# Antibody Fv variants against a bacterial acyl-CoA dehydrogenase

The binder covers a surface of helices and adjoining loops on a bacterial acyl-CoA dehydrogenase, where hydrophobic side chains lie among charged ones. The target sequence may represent a single domain of the protein.

Target sequence: MPSFVTDIRSLFREKDVEEMRFAFDLTNYDEVKSNAANIFDRLSDGSMPCDEPWGSDKTTLFRQWMDEGYLP

Starting antibody Fv: VH: QVQLVQSGAEVKKPGASVKVSCKASGYTFTLNNIHWVRQAPGQGLEWMGWIVPSSGDTNYAQKVQGRVTMTADTSTSTAYMDLRSLRSDDTAVYYCARFQFIEGFDVWGQGTTVTVSS VL: DIVMTQTPLSLSVTPGQPASISCKSSQSVKTFFGPDALYWYLQKPGQPPQLLIYEVSKRFSGVPDRFSGSGSGTDFTLKISRVEAEDVGIYYCMQHGSPLSTFGQGTKVEIK

Predicted structure:
């Protein structure tokens, strides 16, 4: 079962974290969990990140983390 | 209901400092950044900067860089904006606003009038 | 910093008639996380600003469908299909796609 610390946090590049600082902290479990639905919508439609959209392996892993209850 | 409630009006002399508070309620304070925006009398909105309440990270507009400090107290769910070395052109209404990812500034404080006069 | 330029700065409209406000950015407002980060706010007399439009064309919850946003690149437009008395105030465009945000100078909309 994917967890935030071992599986999800590492999906975000340092660039992703820096670009999102104006809104919330992509390294922070509670903030990512709180925004997960909006994050996933952008990941799944390919608009986020605009320079290197996620493939299905990453989006599936993120979705699984959400579906399995946001393990920390 | 989500609210941001700001401290009351301030009258200051040039060279003084002012600290405006912004108390959040109705949501988990650490989940969203707080931005500060000011509006001089008869003028438009001027963005001043943001703070990440969970970490204390900040970013300031160039015009106020060096004179502003934004802080957050997570135990009281309160953000603060401290502006130093006040000048007459700092006379403005100061707003805090919550940034909601994608949607933008969905909740604003009521504003705090700061008057700087000799 | 990205400069946001609004035209006109003031607009007087007969009730029930359309209004159109232009916002031009000095450079692209495209963001890391997708669509252009172009927002519209309304500040009614004596009130703090309120969100109308996010991401160029999406209406915030509760905003009437007479408000519409459009545009791309550096040129953006807010339209009000039929201006009502409650629409009086100052309209601001804003970009939010770099570590910094900037507002346009505002467009005052009045009746008559």
């Amino acid at each position: 079962m994917p967890s935030f610390v071992t599986d999800i946090r590492s999906l975000f590049r340092e660039k992703d974290v820096e670009e999102m600082r104006f809104a919330f902290d992509l390294t922070n479990y509670d903030e990512v969990k709180s925004n997960a639905a909006n994050i996933f919508d952008r990941l799944s439609d390919g608009s986020m990140p605009c320079d290197e959209p996620w493939g299905s392996d990453k989006t599936t892993l993120f979705r699984q983390w959400m579906d399995e209850g946001y393990l920390p | 209901q989500v609210q941001l409630v700001q401290s009351g009006a301030e009258v200051k002399k040039p060279g003084a400092s002012v600290k405006v508070s912004c108390k959040a309620s109705g949501y988990t304070f650490t989940l969203n950044n707080i931005h500060w925006v000011r509006q001089a009398p008869g003028q438009g909105l001027e963005w001043m900067g943001w703070i990440v309440p969970s970490s204390g990270d900040t970013n300031y507009a160039q015009k106020v860089q060096g004179r502003v400090t934004m802080t957050a107290d997570t135990s009281t769910s309160t953000a603060y904006m401290d502006l130093r070395s006040l000048r007459s052109d700092d006379t403005a209404v100061y707003y805090c606003a919550r940034f909601q990812f994608i949607e933008g500034f969905d909740v604003w404080g009521q504003g705090t009038t700061v008057t700087v006069s000799s | 910093d990205i400069v946001m330029t609004q035209t006109p700065l003031s607009l007087s409209v007969t009730p029930g008639q359309p209004a159109s406000i232009s916002c031009k950015s000095s450079q692209s407002v495209k963001t890391f996380f997708g669509p252009d980060a172009l927002y519209w706010y309304l500040q009614k007399p004596g009130q703090p600003p309120q969100l109308l439009i996010y991401e160029v064309s999406k209406r915030f919850s509760g905003v009437p469908d007479r408000f519409s946003g459009s545009g791309s690149g550096t040129d953006f437009t807010l339209k009000i299909s039929r201006v009502e008395a409650e629409d009086v105030g100052i309209y601001y465009c804003m970009q939010h796609g770099s570590p910094l945000s900037t507002f346009g100078q505002g467009t005052k909309v009045e009746i008559k």

Binder residues carry the prefix H: (heavy chain) or L: (light chain), target residues carry none, and numbering is sequential along each chain. All structures and binding effects, however plausible, are computed rather than measured. Each variant is built on and compared with the template, the best design up to that point.

## 1. Serine in place of L:Phe32

According to the structural model, serine in place of L:Phe32 greatly increases binding to the target. In CDR-L1, phenylalanine rests against Asp16, Glu19 and Pro49 and forms a backbone hydrogen bond with Cys50. Serine keeps that bond, adds another to the Asp51 backbone and hydrogen-bonds to Glu19, while neighbouring L:Phe33 reaches Phe12 and Leu26. A small polar residue probably suits this acidic patch better than a ring. The variant becomes the template.

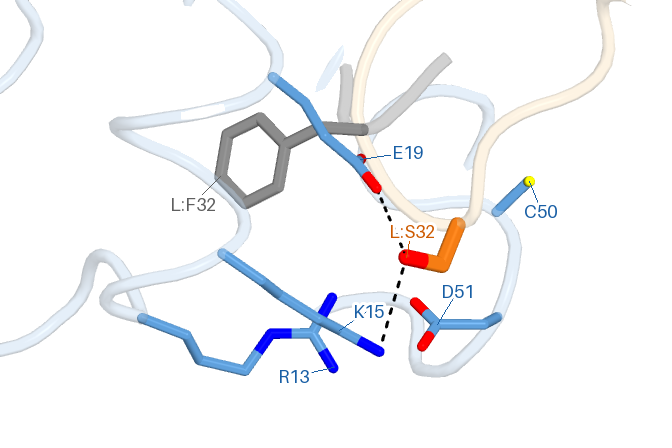
Serine (orange) in place of L:Phe32 (gray, old binder overlaid on the new pose), with target residues including Glu19, Cys50 and Asp51 in blue. Dashes in these pictures mark polar contacts in a single prediction; the text goes by what most predictions agree on, which may be fewer bonds.

## 2. Glutamate in place of L:Lys58

What glutamate in place of L:Lys58 produces is weaker predicted binding. The CDR-L2 lysine lies near the like charge of Arg42, whereas glutamate makes no lasting contact with the target. Removing a repulsion would ordinarily help, so the contacts do not explain the loss. Lysine stays.

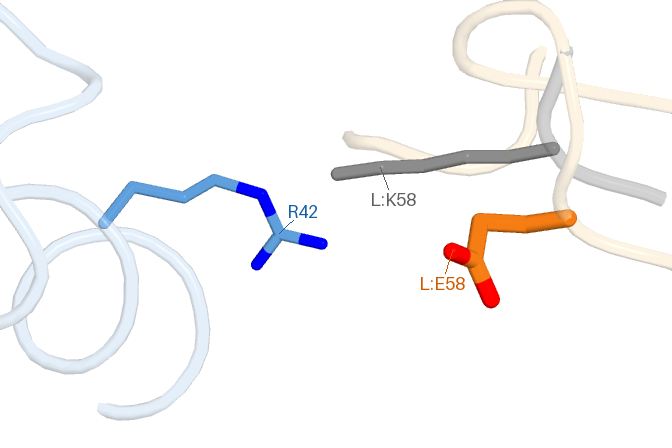
Glutamate in place of L:Lys58, with Arg42.

## 3. Tyrosine in place of H:Leu31

Swapping in tyrosine for H:Leu31 is expected to leave the Fv about as good a binder. Leucine, in CDR-H1, lies against Asp30, Glu31 and Ser34. Tyrosine gives up Glu31 but adds a backbone hydrogen bond to Ser34, and nearby H:Thr30 bonds to Asp30. These changes appear to balance, and the template is unchanged.

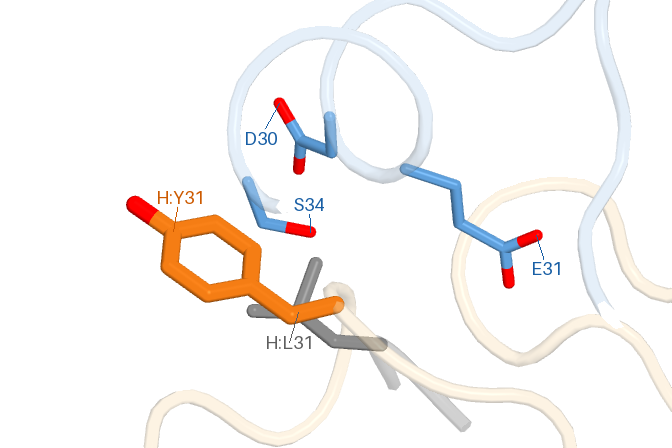
Tyrosine in place of H:Leu31, with Asp30, Glu31 and Ser34.

## 4. Tyrosine in place of H:Phe101

In the model, tyrosine in place of H:Phe101 decreases binding. The CDR-H3 phenylalanine sits among Phe24, Asn35, Asn38, Ile39 and Arg42. Tyrosine occupies much the same site, trading Arg42 for Met20. Its hydroxyl finds no hydrogen-bond partner on the target, which may be costly in a partly hydrophobic pocket. The mutation is dropped.

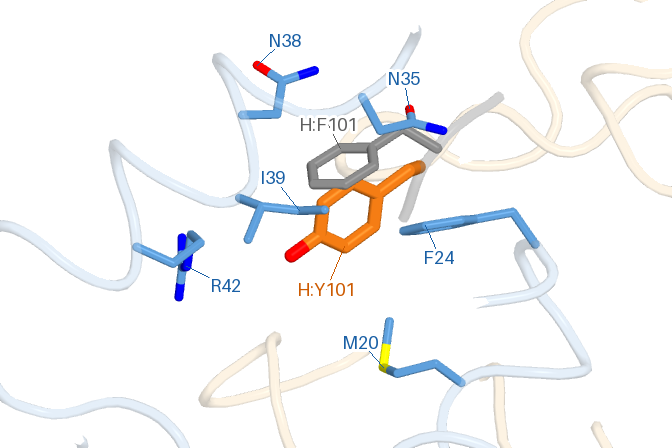
Tyrosine in place of H:Phe101, with Met20, Phe24, Ile39 and Arg42.

## 5. Asparagine in place of H:Phe101

Asparagine in place of H:Phe101 produces much weaker predicted binding. Of the ring's partners, only Asn35 remains in contact. H:Ile102 picks up Phe24 and Asn38, but apparently cannot make up for the lost aromatic surface. The template keeps phenylalanine.

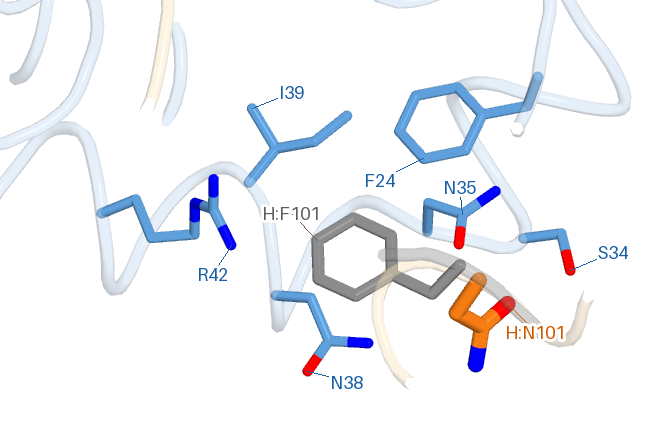
Asparagine in place of H:Phe101, with Phe24, Asn35, Asn38 and Ile39.

## 6. Tyrosine in place of L:Ser32

Putting tyrosine in place of L:Ser32 is predicted to leave the Fv a far weaker binder. Tyrosine hydrogen-bonds to Arg13 and Asp16 and touches more of the target, but loses serine's bonds to Glu19 and the Asp51 backbone. L:Phe33 also loses Phe12. As with phenylalanine here, a bulky ring seems to keep the loop from seating well. Serine is retained.

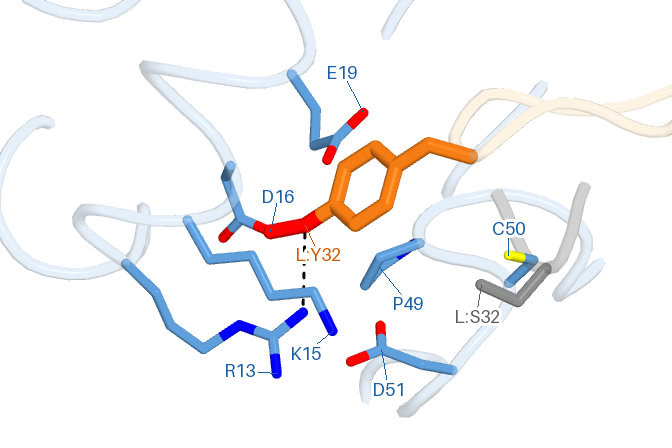
Tyrosine in place of L:Ser32, the old binder overlaid on the new pose, with Arg13, Asp16, Glu19 and Asp51.

## 7. Glutamate in place of H:Asp57

According to the model, glutamate in place of H:Asp57 leaves binding essentially unaffected. The CDR-H2 aspartate only grazes Arg21, while the longer glutamate lies against it and forms a salt bridge. The cost of desolvating and ordering these flexible side chains may cancel the attraction. The mutation is not carried forward.

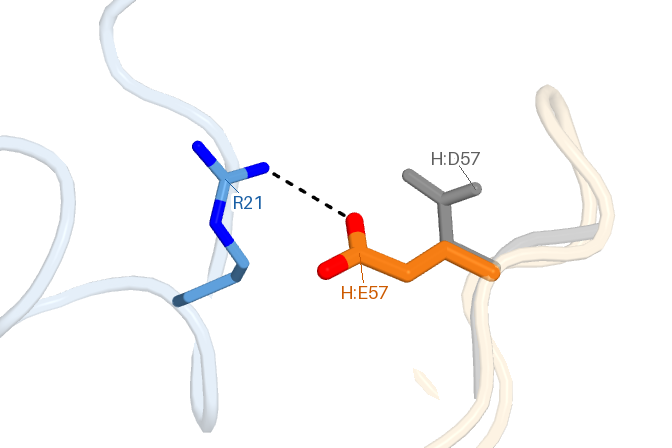
Glutamate in place of H:Asp57, with Arg21.

## 8. Proline in place of H:Ile102, isoleucine in place of L:His96

What proline in place of H:Ile102 and isoleucine in place of L:His96 together produce is tighter modelled binding. In CDR-H3, proline keeps the contact with Arg42 and adds Asn38, while H:Phe101 gains Met20. In CDR-L3, isoleucine meets Phe22 as histidine does. A stiffer loop or a less polar partner for Phe22 could be responsible, but the effects are not separated. Both mutations enter the template.

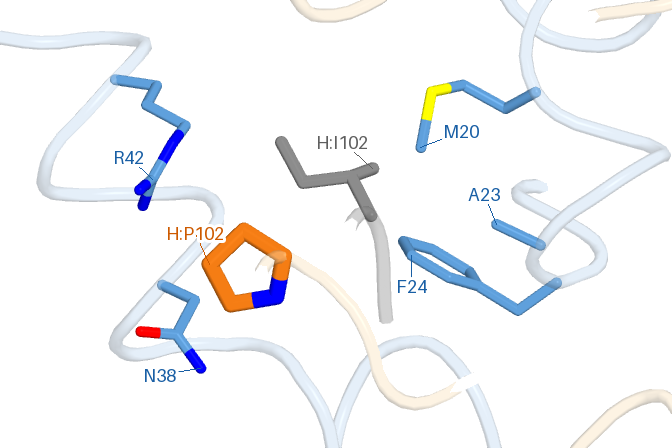
Proline in place of H:Ile102, with Met20, Asn38 and Arg42.

## 9. Valine in place of L:Glu55, alanine in place of L:Ile96

Swapping in valine for L:Glu55 and alanine for L:Ile96 is expected to make the Fv a weaker binder. The CDR-L2 glutamate forms a salt bridge with Arg42, whereas valine has no persistent target contact. Alanine still touches Phe22. The lost bridge is the likelier cause, although this pair alone cannot establish that. Neither mutation is kept.

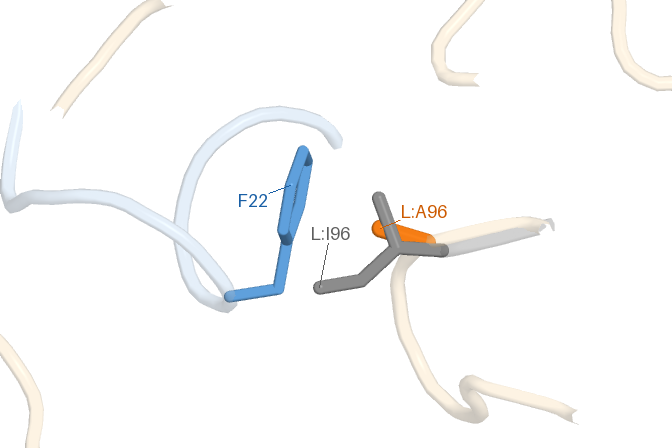
Alanine in place of L:Ile96, with Phe22.

## 10. Tryptophan in place of H:Phe101, alanine in place of L:Ser101

In the structural model, tryptophan in place of H:Phe101 with alanine in place of L:Ser101 leaves binding about the same. Tryptophan retains the phenylalanine's partners and adds Ala23, Ile39 and Arg42. The CDR-L3 position does not steadily engage the target with either residue. The pocket thus seems to accept a larger ring, though the pair brings no clear benefit. The template stands.

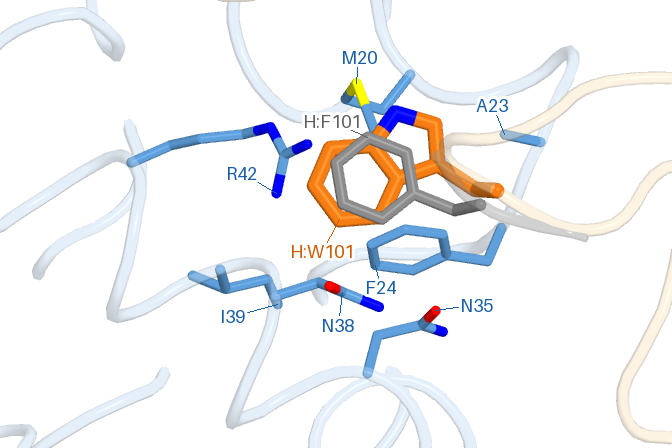
Tryptophan in place of H:Phe101, with Ala23, Phe24, Ile39 and Arg42.

## 11. Histidine in place of L:Glu55

Histidine in place of L:Glu55 yields weaker computed binding. The salt bridge to Arg42 gives way to a glancing contact, as might be expected of a mostly neutral side chain. Together with variant 9, this suggests that the negative charge matters here. Glutamate remains.

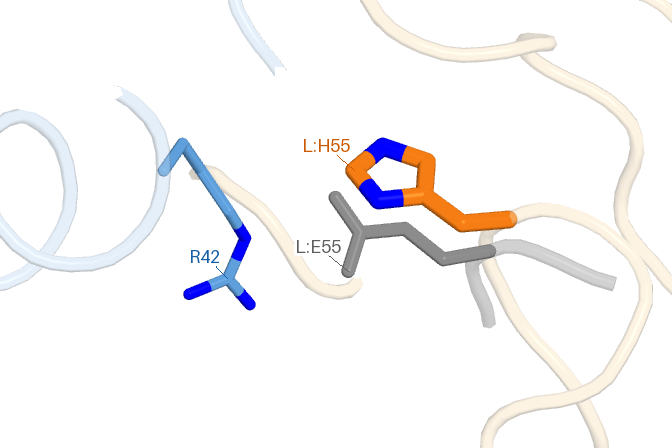
Histidine in place of L:Glu55, with Arg42.

## 12. Lysine in place of H:Val52

Putting lysine in place of H:Val52 is predicted to make the Fv a stronger binder. The short CDR-H2 valine scarcely reaches Arg21 and Glu31. Lysine extends along Asp25 and forms a salt bridge with Glu31, and H:Thr58 gains a backbone hydrogen bond to Arg21. Length and positive charge probably both suit this acidic site. This variant is the new template.

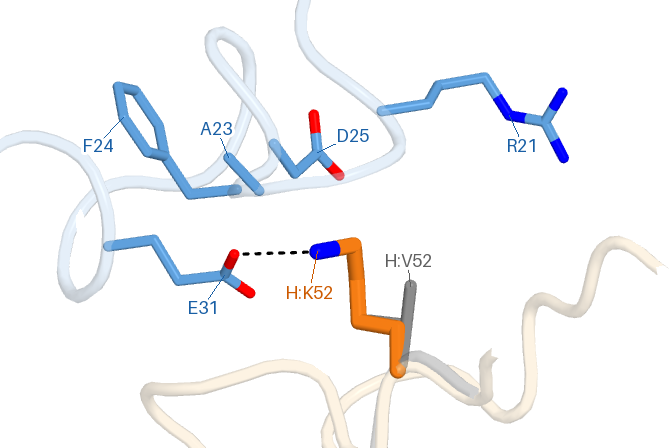
Lysine in place of H:Val52, with Arg21, Asp25 and Glu31.

## 13. Arginine in place of H:Pro102

According to the model, arginine in place of H:Pro102 decreases binding. Arginine keeps proline's contacts with Asn38 and Arg42 and forms a salt bridge with Asp41, but brings positive charge close to Arg42. Adjacent H:Phe101 loses Asn35 and Met48. Repulsion and disturbed packing may outweigh the new bridge, and proline is kept.

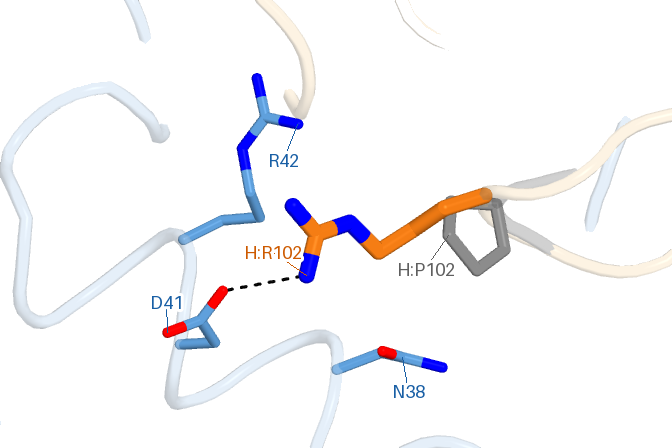
Arginine in place of H:Pro102, with Asn38, Asp41 and Arg42.

## 14. Proline in place of L:Ser32, serine in place of L:Gly97

What proline in place of L:Ser32 and serine in place of L:Gly97 produce is weaker predicted binding. Proline, which has neither a hydroxyl nor a backbone NH, rests on Glu19 and Met20 without the former hydrogen bonds to Glu19 and Cys50. In CDR-L3, glycine brushes Phe22, and its replacement makes no stable contact. The lost bonds are a plausible cause, but either mutation may contribute. Both are set aside.

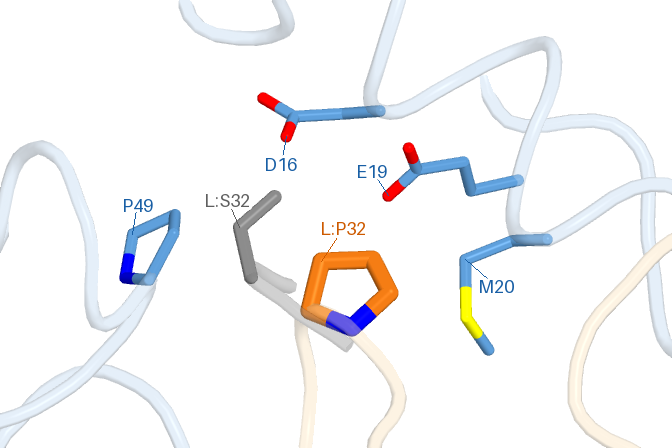
Proline in place of L:Ser32, the old binder overlaid on the new pose, with Asp16, Glu19, Met20 and Pro49.

## 15. Alanine in place of L:Ile96

Swapping in alanine for L:Ile96 is expected to leave the Fv a roughly equal binder. Both side chains touch Phe22, so bulk seems to matter little here. Although the template differs, this also points to the L:Glu55 mutation as the source of the loss in variant 9. Isoleucine stays.

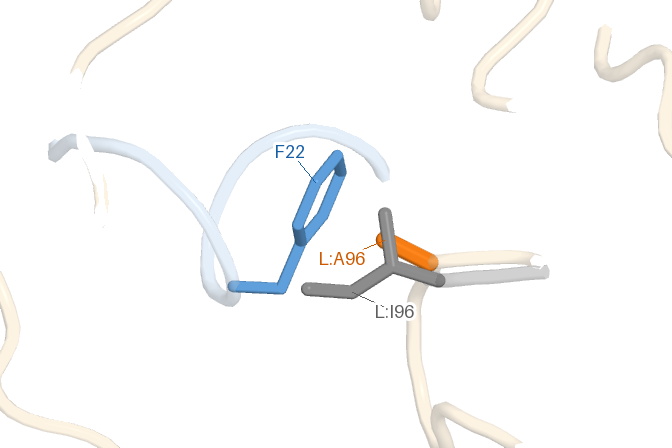
Alanine in place of L:Ile96, with Phe22.

## Final design and target preferences

Variant 12 ranks highest, with far better predicted binding than the start and a confidently modelled interface. It differs from the start by L:Ser32, L:Ile96, H:Lys52 and H:Pro102.

Final sequence: VH: QVQLVQSGAEVKKPGASVKVSCKASGYTFTLNNIHWVRQAPGQGLEWMGWIKPSSGDTNYAQKVQGRVTMTADTSTSTAYMDLRSLRSDDTAVYYCARFQFPEGFDVWGQGTTVTVSS VL: DIVMTQTPLSLSVTPGQPASISCKSSQSVKTSFGPDALYWYLQKPGQPPQLLIYEVSKRFSGVPDRFSGSGSGTDFTLKISRVEAEDVGIYYCMQIGSPLSTFGQGTKVEIK

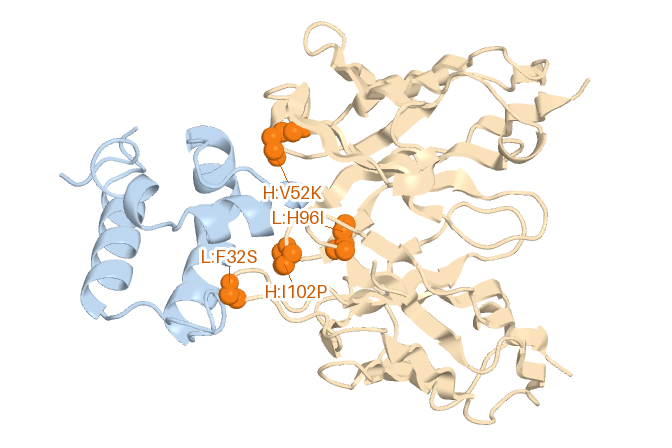
The whole final complex, with the target pale blue, the binder pale orange and side chains that differ from the start as orange spheres.

The predictions favor aromatic packing supported by well-placed polar contacts. H:Trp50 and H:Phe99 lie against Phe22, H:Asn33 and H:His35 bond to its backbone, and L:Phe33 covers Phe12, Met20, Leu26 and Met48, though no variant tests these binder positions. The pocket by Phe24 favors phenylalanine at H:101 and appears to tolerate tryptophan. Around this core, the model prefers a small hydrogen-bonding residue at L:32 for Glu19 and Cys50, an acid at L:55 for Arg42, and a long basic side chain at H:52 for Glu31. Proline at H:102 and isoleucine at L:96 are favored as a pair, with alanine also acceptable at L:96.

The predictions argue against aromatic rings and possibly proline at L:32, tyrosine or asparagine at H:101, arginine at H:102, glutamate at L:58, and loss of the charge at L:55.